# A helical minibinder against NIF3

The target is NGG1p interacting factor NIF3, or possibly one domain of it: MYSLVFYVPETHLEVVKDAVFAVGGGQIGDYEKCCWQTLGQGQFKPTANATPFIGEAGGDVESVDEYRVEMVLKSELKVQVVTALKSAHPYEEVAYHLISIET

The starting design is a minibinder of 79 residues: MSFEEKAEEFEYLLQEVKRAIRRLPLSREDRKAFEDQYYDAVYYFVRFMAEDDPDYERGYEAAMSAARELLRELERRQQ

Predicted complex (target, then binder):
């Protein structure tokens, strides 16, 4: 099993969740579309080589409201789930990570 | 072509479309219209990956064709 965490702006929260759920992310027994989400603030500073969605290359630190979304997925679904996440996400560089877990 | 190779090719194409929509000087209305078409292509891609279509090879080909056509239209807007 993996725990997936990703960060997404509110404008794309539901479309990204829906894409990840459709390929089997967030399944726990007989329940689907299982996740936890928390509104918070993220930050980043685009380097000179960035093509940022928000801010400018080489610009100042940006602070943005975004959701931290957490769910579990079966290990065999890793490719499908990560690919769905990246395709639906508005950013070119998607902030996410997977942690191997036992349940 | 393996499932993983097909997924990678489609993902690459979708990333090119996403980049083009972001980089072109589009009106708000045009950007919305292209984004809607992009998410239609994402829908087909997600269905392909879910393998919930009994004829997933046909689904893949349709999704790739839609994404390529979208990219061609965006490329025309660059001129």
């Amino acid at each position: 099993m993996y725990s997936l965490v990703f960060y997404v702006p509110e404008t794309h929260l539901e479309v990204v969740k829906d894409a990840v759920f459709a390929v089997g992310g967030g399944q726990i027994g007989d329940y689907e579309k299982c996740c936890w989400q928390t509104l918070g603030q993220g930050q980043f500073k685009p380097t000179a080589n960035a093509t940022p969605f928000i801010g400018e290359a080489g610009g100042d630190v940006e602070s943005v409201d975004e959701y931290r979304v957490e769910m579990v997925l079966k290990s065999e679904l890793k490719v499908q789930v990560v690919t769905a996440l990246k395709s639906a996400h508005p950013y070119e560089e998607v902030a996410y990570h997977l942690i191997s877990i036992e349940t | 072509m393996s499932f993983e190779e097909k997924a990678e090719e489609f993902e690459y194409l979708l990333q090119e479309v996403k980049r083009a929509i972001r980089r072109l000087p589009l009106s708000r209305e045009d950007r919305k219209a292209f984004e809607d078409q992009y998410y239609d292509a994402v829908y087909y891609f997600v269905r392909f990956m879910a393998e919930d279509d009994p004829d997933y090879e046909r689904g893949y080909e349709a999704a790739m064709s839609a994404a390529r056509e979208l990219l061609r239209e965006l490329e025309r807007r660059q001129q």

The site combines a largely nonpolar helical surface (target V15, A19, V23 and much of the stretch from V79 to A88) with loops carrying target H12, T51 to F53, and H89 to E92. Binder helix 1 runs from target Q80 toward the loops, while helix 2 lies across the helical surface.

Every structure and effect on binding described here comes from prediction and is at best a reasonable guess, since nothing has been measured. Mutations are always in the binder. Each variant is made from, and compared with, the reference: the best design so far, initially the starting one.

## The target backbone and the patch at A19

K18E reverses the charge of a helix 1 lysine that hydrogen-bonds to the backbone of target K86, H89 and Y91. Computed binding goes down sharply, and the complex has no reliable pose. The lysine probably serves a cluster of carbonyl oxygens where the target helix ends, and a carboxylate would repel them.

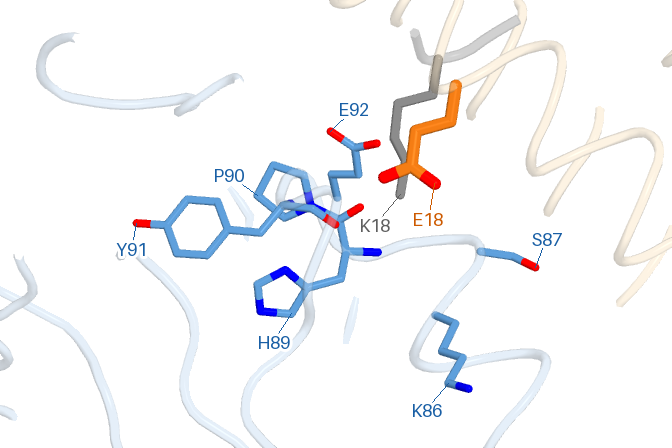
K18E near target K86, H89 and Y91, with the old side chain gray, the new one orange and target residues blue. Throughout, dashed lines are the polar contacts of just the one model drawn; only those that persist from model to model count as bonds in the text.

In helix 2, V46R replaces a valine resting on target A19. This variant is far inferior by the score and cannot be placed with confidence. A long, charged side chain presumably fits poorly against such a close nonpolar surface.

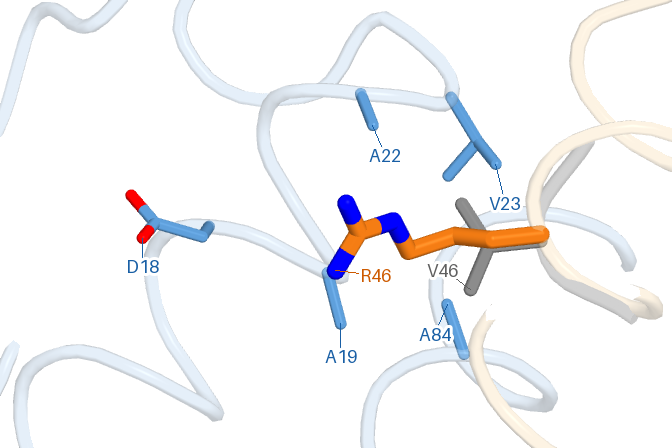
V46R with target A19 and its neighbors D18, A22 and V23.

## Along the target's helical surface

F45S removes a ring that lies against target T83 and S87. The mutation is predicted to diminish binding. Serine makes no lasting contact with the target, and binder E11 trades its packing on target T83 for a salt bridge to K86. A small polar residue may leave this region underfilled.

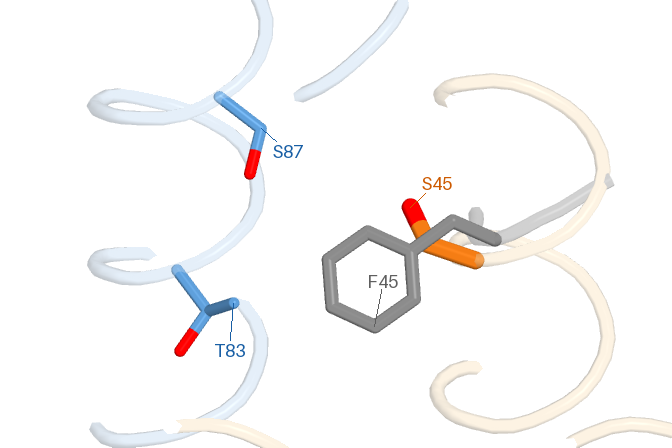
F45S beside target T83 and S87.

Binder Y39 touches target H12, V15 and A88 and hydrogen-bonds to the A88 backbone. Y39F, which deletes only its hydroxyl, comes out behind in the prediction. The ring keeps all three packing partners but the hydrogen bond is gone, which suggests that the hydroxyl matters, although nearby contacts also shift.

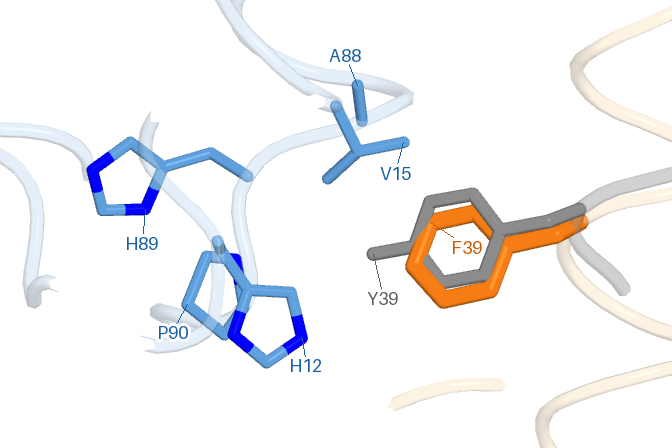
Y39F among target H12, V15 and A88.

E4W puts a large ring near the start of helix 1, where the glutamate only grazes target V79. The change is predicted to be tolerated, with no real gain. Tryptophan settles against target V79 and Q80, but contact at this edge apparently adds little.

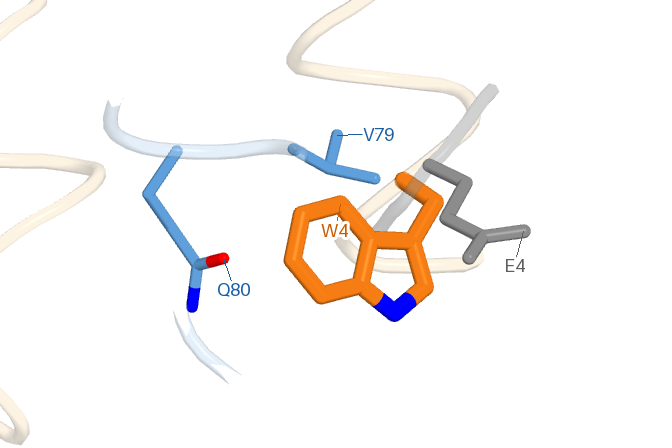
E4W next to target V79 and Q80.

Y39I exchanges the tyrosine spanning target H12, V15 and A88 for a branched aliphatic residue. Computed binding falls. Isoleucine reaches only V15 and cannot bond to the A88 backbone. Both replacements at this position lack that bond, supporting a need for the tyrosine's reach and hydroxyl together.

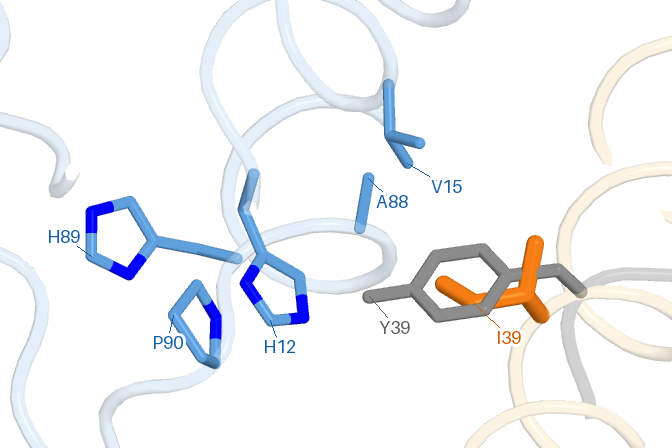
Y39I with target H12, V15 and A88.

## Target E92 and the surface around T83

R19E reverses the charge of a binder arginine that just brushes target E92. The variant is inferior by the score. The glutamate finds no stable partner, and placing an acid near E92 is plausibly unfavorable even without direct contact.

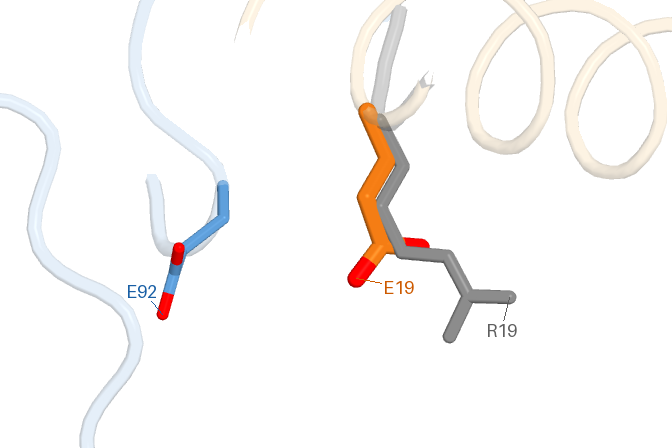
R19E near target E92.

F45M substitutes a flexible nonpolar chain for the ring on target T83 and S87. It comes out ahead in the prediction and becomes the reference. Methionine itself has no persistent target contact, but binder F3, A7 and L14 now meet target V79, T83 and S87, respectively, while binder A50 leaves target V23. Since serine also lacks contact and fares worse, methionine may preserve nonpolar filling while letting helix 1 settle closer.

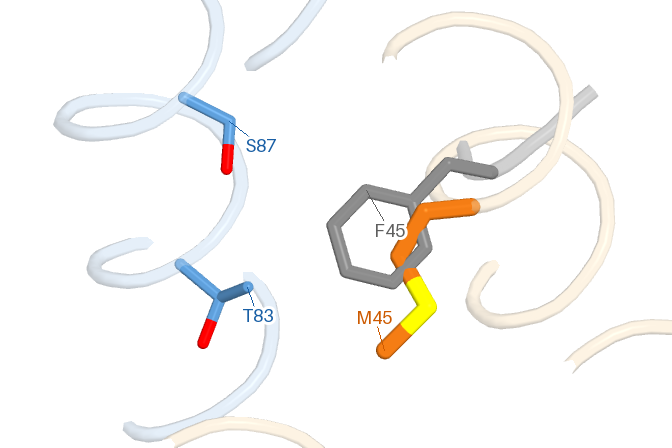
F45M beside target T83 and S87.

M49L alters a side chain nestled among target V23, Q80, T83 and A84. Computed binding is essentially unchanged, and the reference keeps methionine. Leucine touches the same residues, with helix 1 gaining some contacts and losing others. Either aliphatic shape seems to suit this patch.

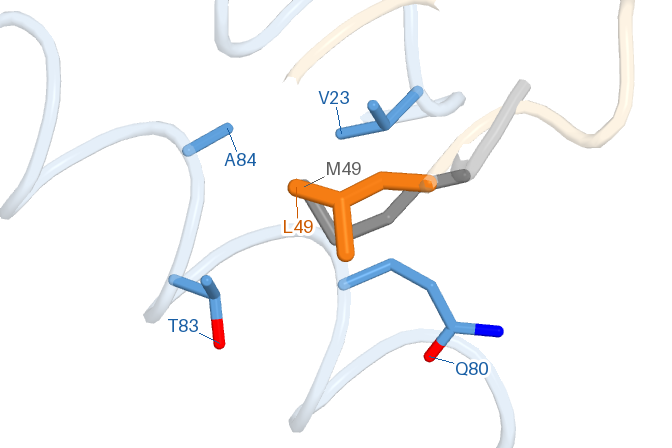
M49L among target V23, Q80, T83 and A84.

In the reference, binder E11 lies against target T83 and hydrogen-bonds to it. E11L is predicted to boost binding, and the new reference carries it along with F45M. Leucine gives up the bond but covers target T83, K86 and S87, and binder Q15 gains a hydrogen bond to the target E92 backbone. Although these target residues are polar, their carbon atoms probably offer a surface better matched by leucine than by a partly buried acid.

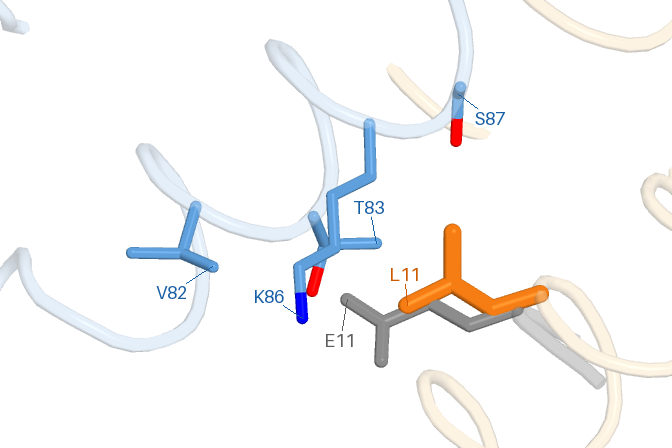
E11L with target V82, T83, K86 and S87.

## The loops and the backbone near S87

Binder R19 now rests on target T51 and forms a salt bridge with E92. R19Q removes its charge and proves about level by the score, so the reference stands. Glutamine touches E92 and hydrogen-bonds to it. Together with R19E, this suggests that a neutral donor suffices where an acid is unwelcome.

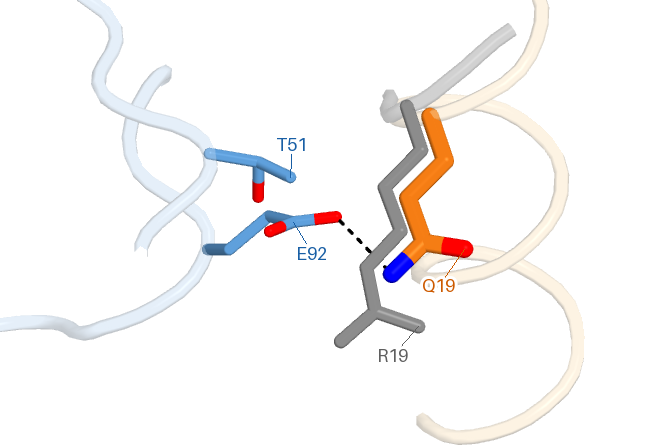
R19Q near target T51 and E92.

R22E replaces an arginine that leans on target F53 and hydrogen-bonds to the P90 backbone. The mutation is predicted to be highly damaging. Those contacts disappear, and the glutamate ends up near target E14, where repulsion between like charges is a likely cost.

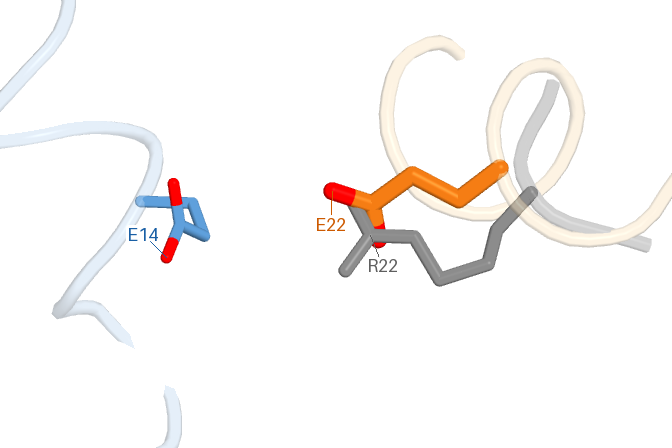
R22E near target E14, with the old binder laid onto the new pose.

Y38D shortens a helix 2 residue that hydrogen-bonds to the backbone of target S87. Computed binding drops steeply. Aspartate holds no contact with the target, and binder K18 loses its bonds to target K86 and H89 while gaining one to S87. The short acid may both fail to reach the backbone and disturb the lysine's arrangement.

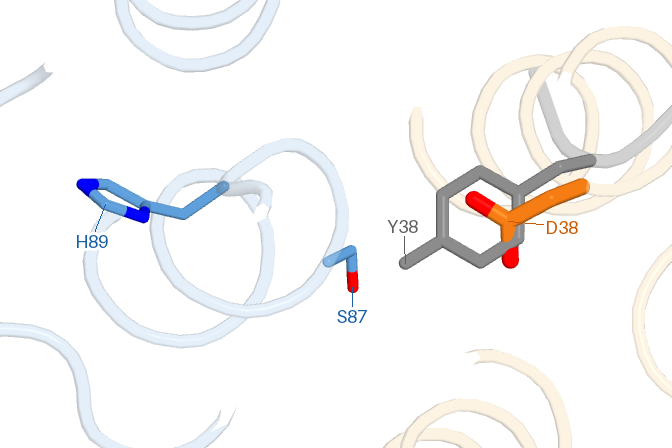
Y38D with target S87 and H89.

R22W brings an indole to the position that contacts target F53 and the P90 backbone. Predicted binding holds steady, and the mutation is not carried forward. Tryptophan reproduces both the packing and the hydrogen bond, so positive charge appears unnecessary here.

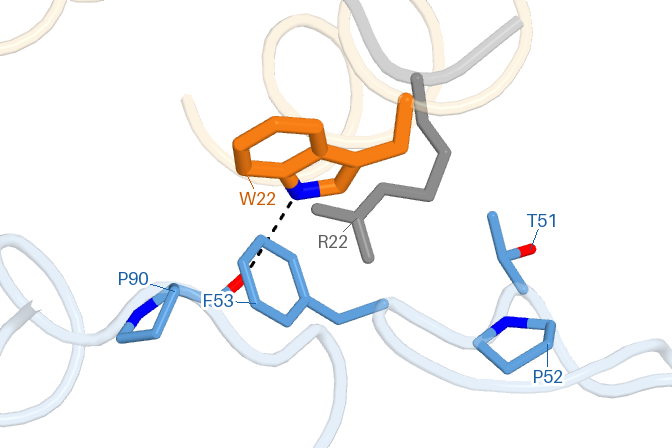
R22W beside target T51, P52, F53 and P90.

L11H places a polar ring where leucine covers target T83, K86 and S87. The variant falls far behind in the prediction. Histidine retains only K86, and binder L14 loses contact with target S87. As with the original glutamate, a polar group seems a poorer match for this surface than leucine.

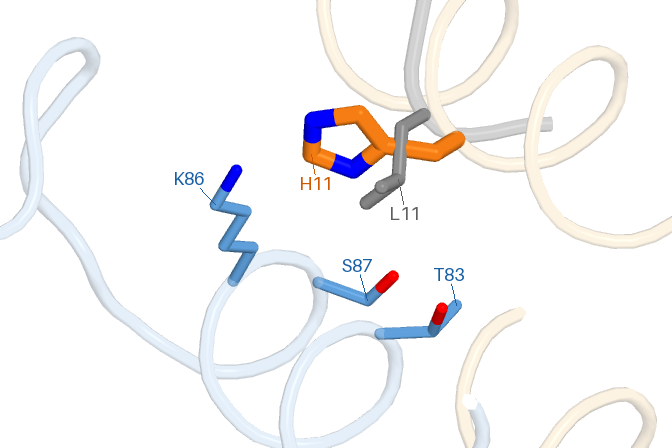
L11H against target T83, K86 and S87.

R22A trims away the side chain that reaches target F53 and P90. The mutation is predicted to be tolerated without benefit, leaving the reference as it is. Alanine makes no sustained target contact, so the arginine's interactions appear dispensable. The penalty for R22E therefore probably comes from the added negative charge.

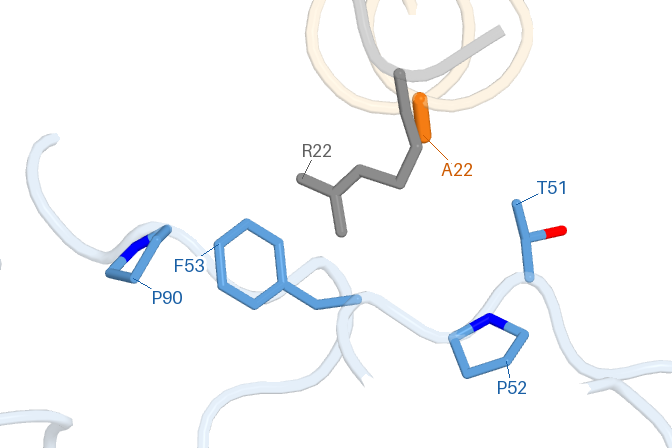
R22A with target T51, P52, F53 and P90.

## The end of the target helix, K86 to Y91

K18Y substitutes an aromatic residue for the lysine bonded to the backbone of target K86, H89 and Y91. It is predicted to diminish binding greatly, and no dependable pose emerges. Tyrosine can donate a hydrogen bond, but its single hydroxyl on a rigid ring presumably cannot replace a compact ammonium group that serves several carbonyls at once.

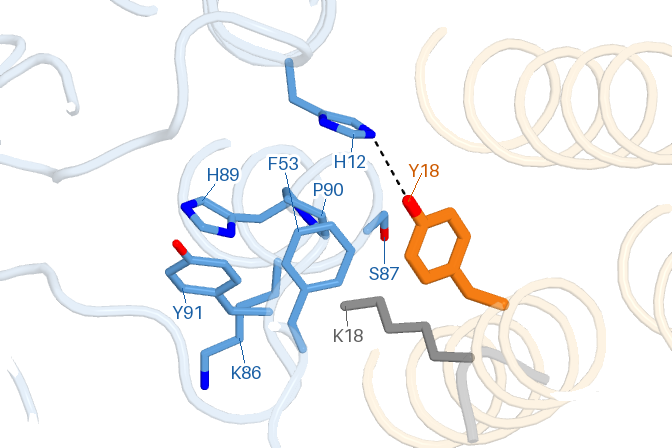
K18Y among target K86, H89, P90 and Y91.

V42F enlarges a helix 2 valine seated on target S87 and A88. This variant is markedly inferior by the score. The ring adds contacts with target A19 and A84, yet binder K18 loses its bond to target Y91, binder Q15 its bond to E92, and binder Y39 its packing on A88. The extra bulk probably pushes these neighbors out of position.

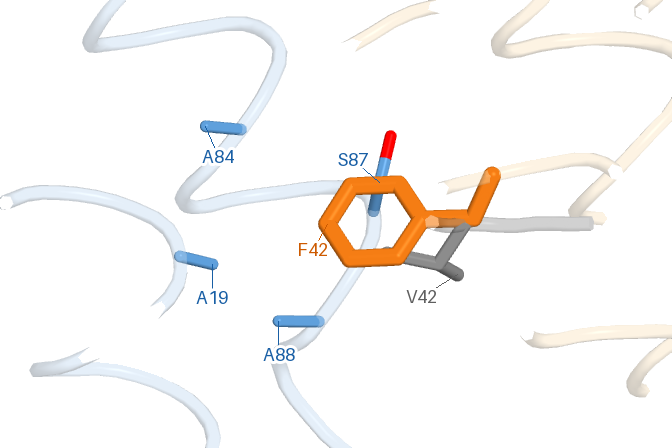
V42F with target A19, A84, S87 and A88.

V42S makes the same valine on target S87 and A88 smaller and polar. Computed binding goes down by a wide margin. Serine hydrogen-bonds to S87, but the valine's packing is lost, as are the bond from binder Y39 to target A88 and the contact of binder M49 with target A84. Taken with V42F, this points to a snug space for a small nonpolar side chain.

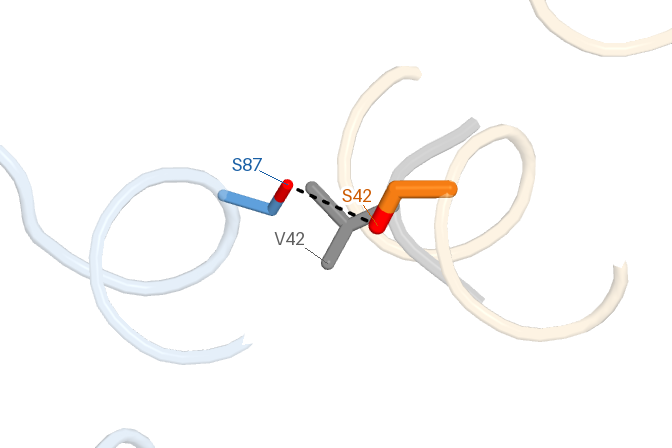
V42S near target S87, with the old binder laid onto the new pose.

## What the site asks of a binder

The best design carries F45M and E11L. It is far superior to the starting design by the score, and its interface is predicted with confidence.

Its sequence is: MSFEEKAEEFLYLLQEVKRAIRRLPLSREDRKAFEDQYYDAVYYMVRFMAEDDPDYERGYEAAMSAARELLRELERRQQ

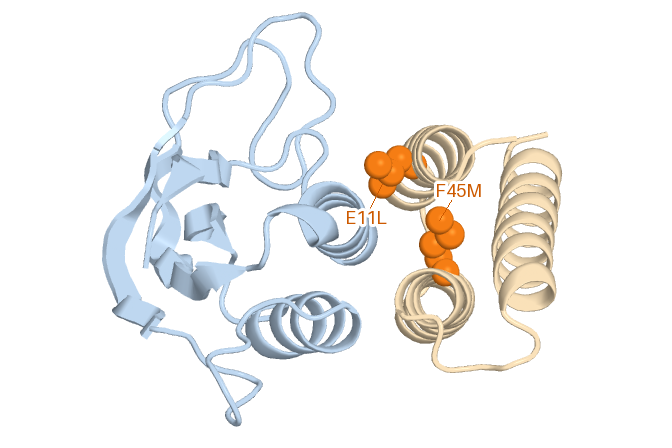
The final complex, with the target pale blue, the binder pale orange and the side chains that differ from the start as orange spheres.

The predictions favor a binder that satisfies the exposed backbone at the end of the target helix. Lysine at binder position 18 bonds to target K86, H89 and Y91, and tyrosines at 38 and 39 bond to S87 and A88. Every replacement tried at these positions lowers computed binding.

Around these bonds, the predictions favor closely fitted aliphatic side chains: leucine at 11 over target T83, K86 and S87, valine at 42 on S87 and A88, valine at 46 on A19, and methionine or leucine at 49 by V23 and A84. Methionine is preferred at 45, probably through an indirect effect on packing.

The edges allow more freedom: position 4 accepts tryptophan, 19 takes arginine or glutamine, and 22 takes arginine, tryptophan or alanine. The predictions argue against acids at 18, 19, 22 and 38, against the polar or charged residues tried at 11, 42, 45 and 46, and against bulk at 42, where added contacts come at the expense of the surrounding hydrogen bonds.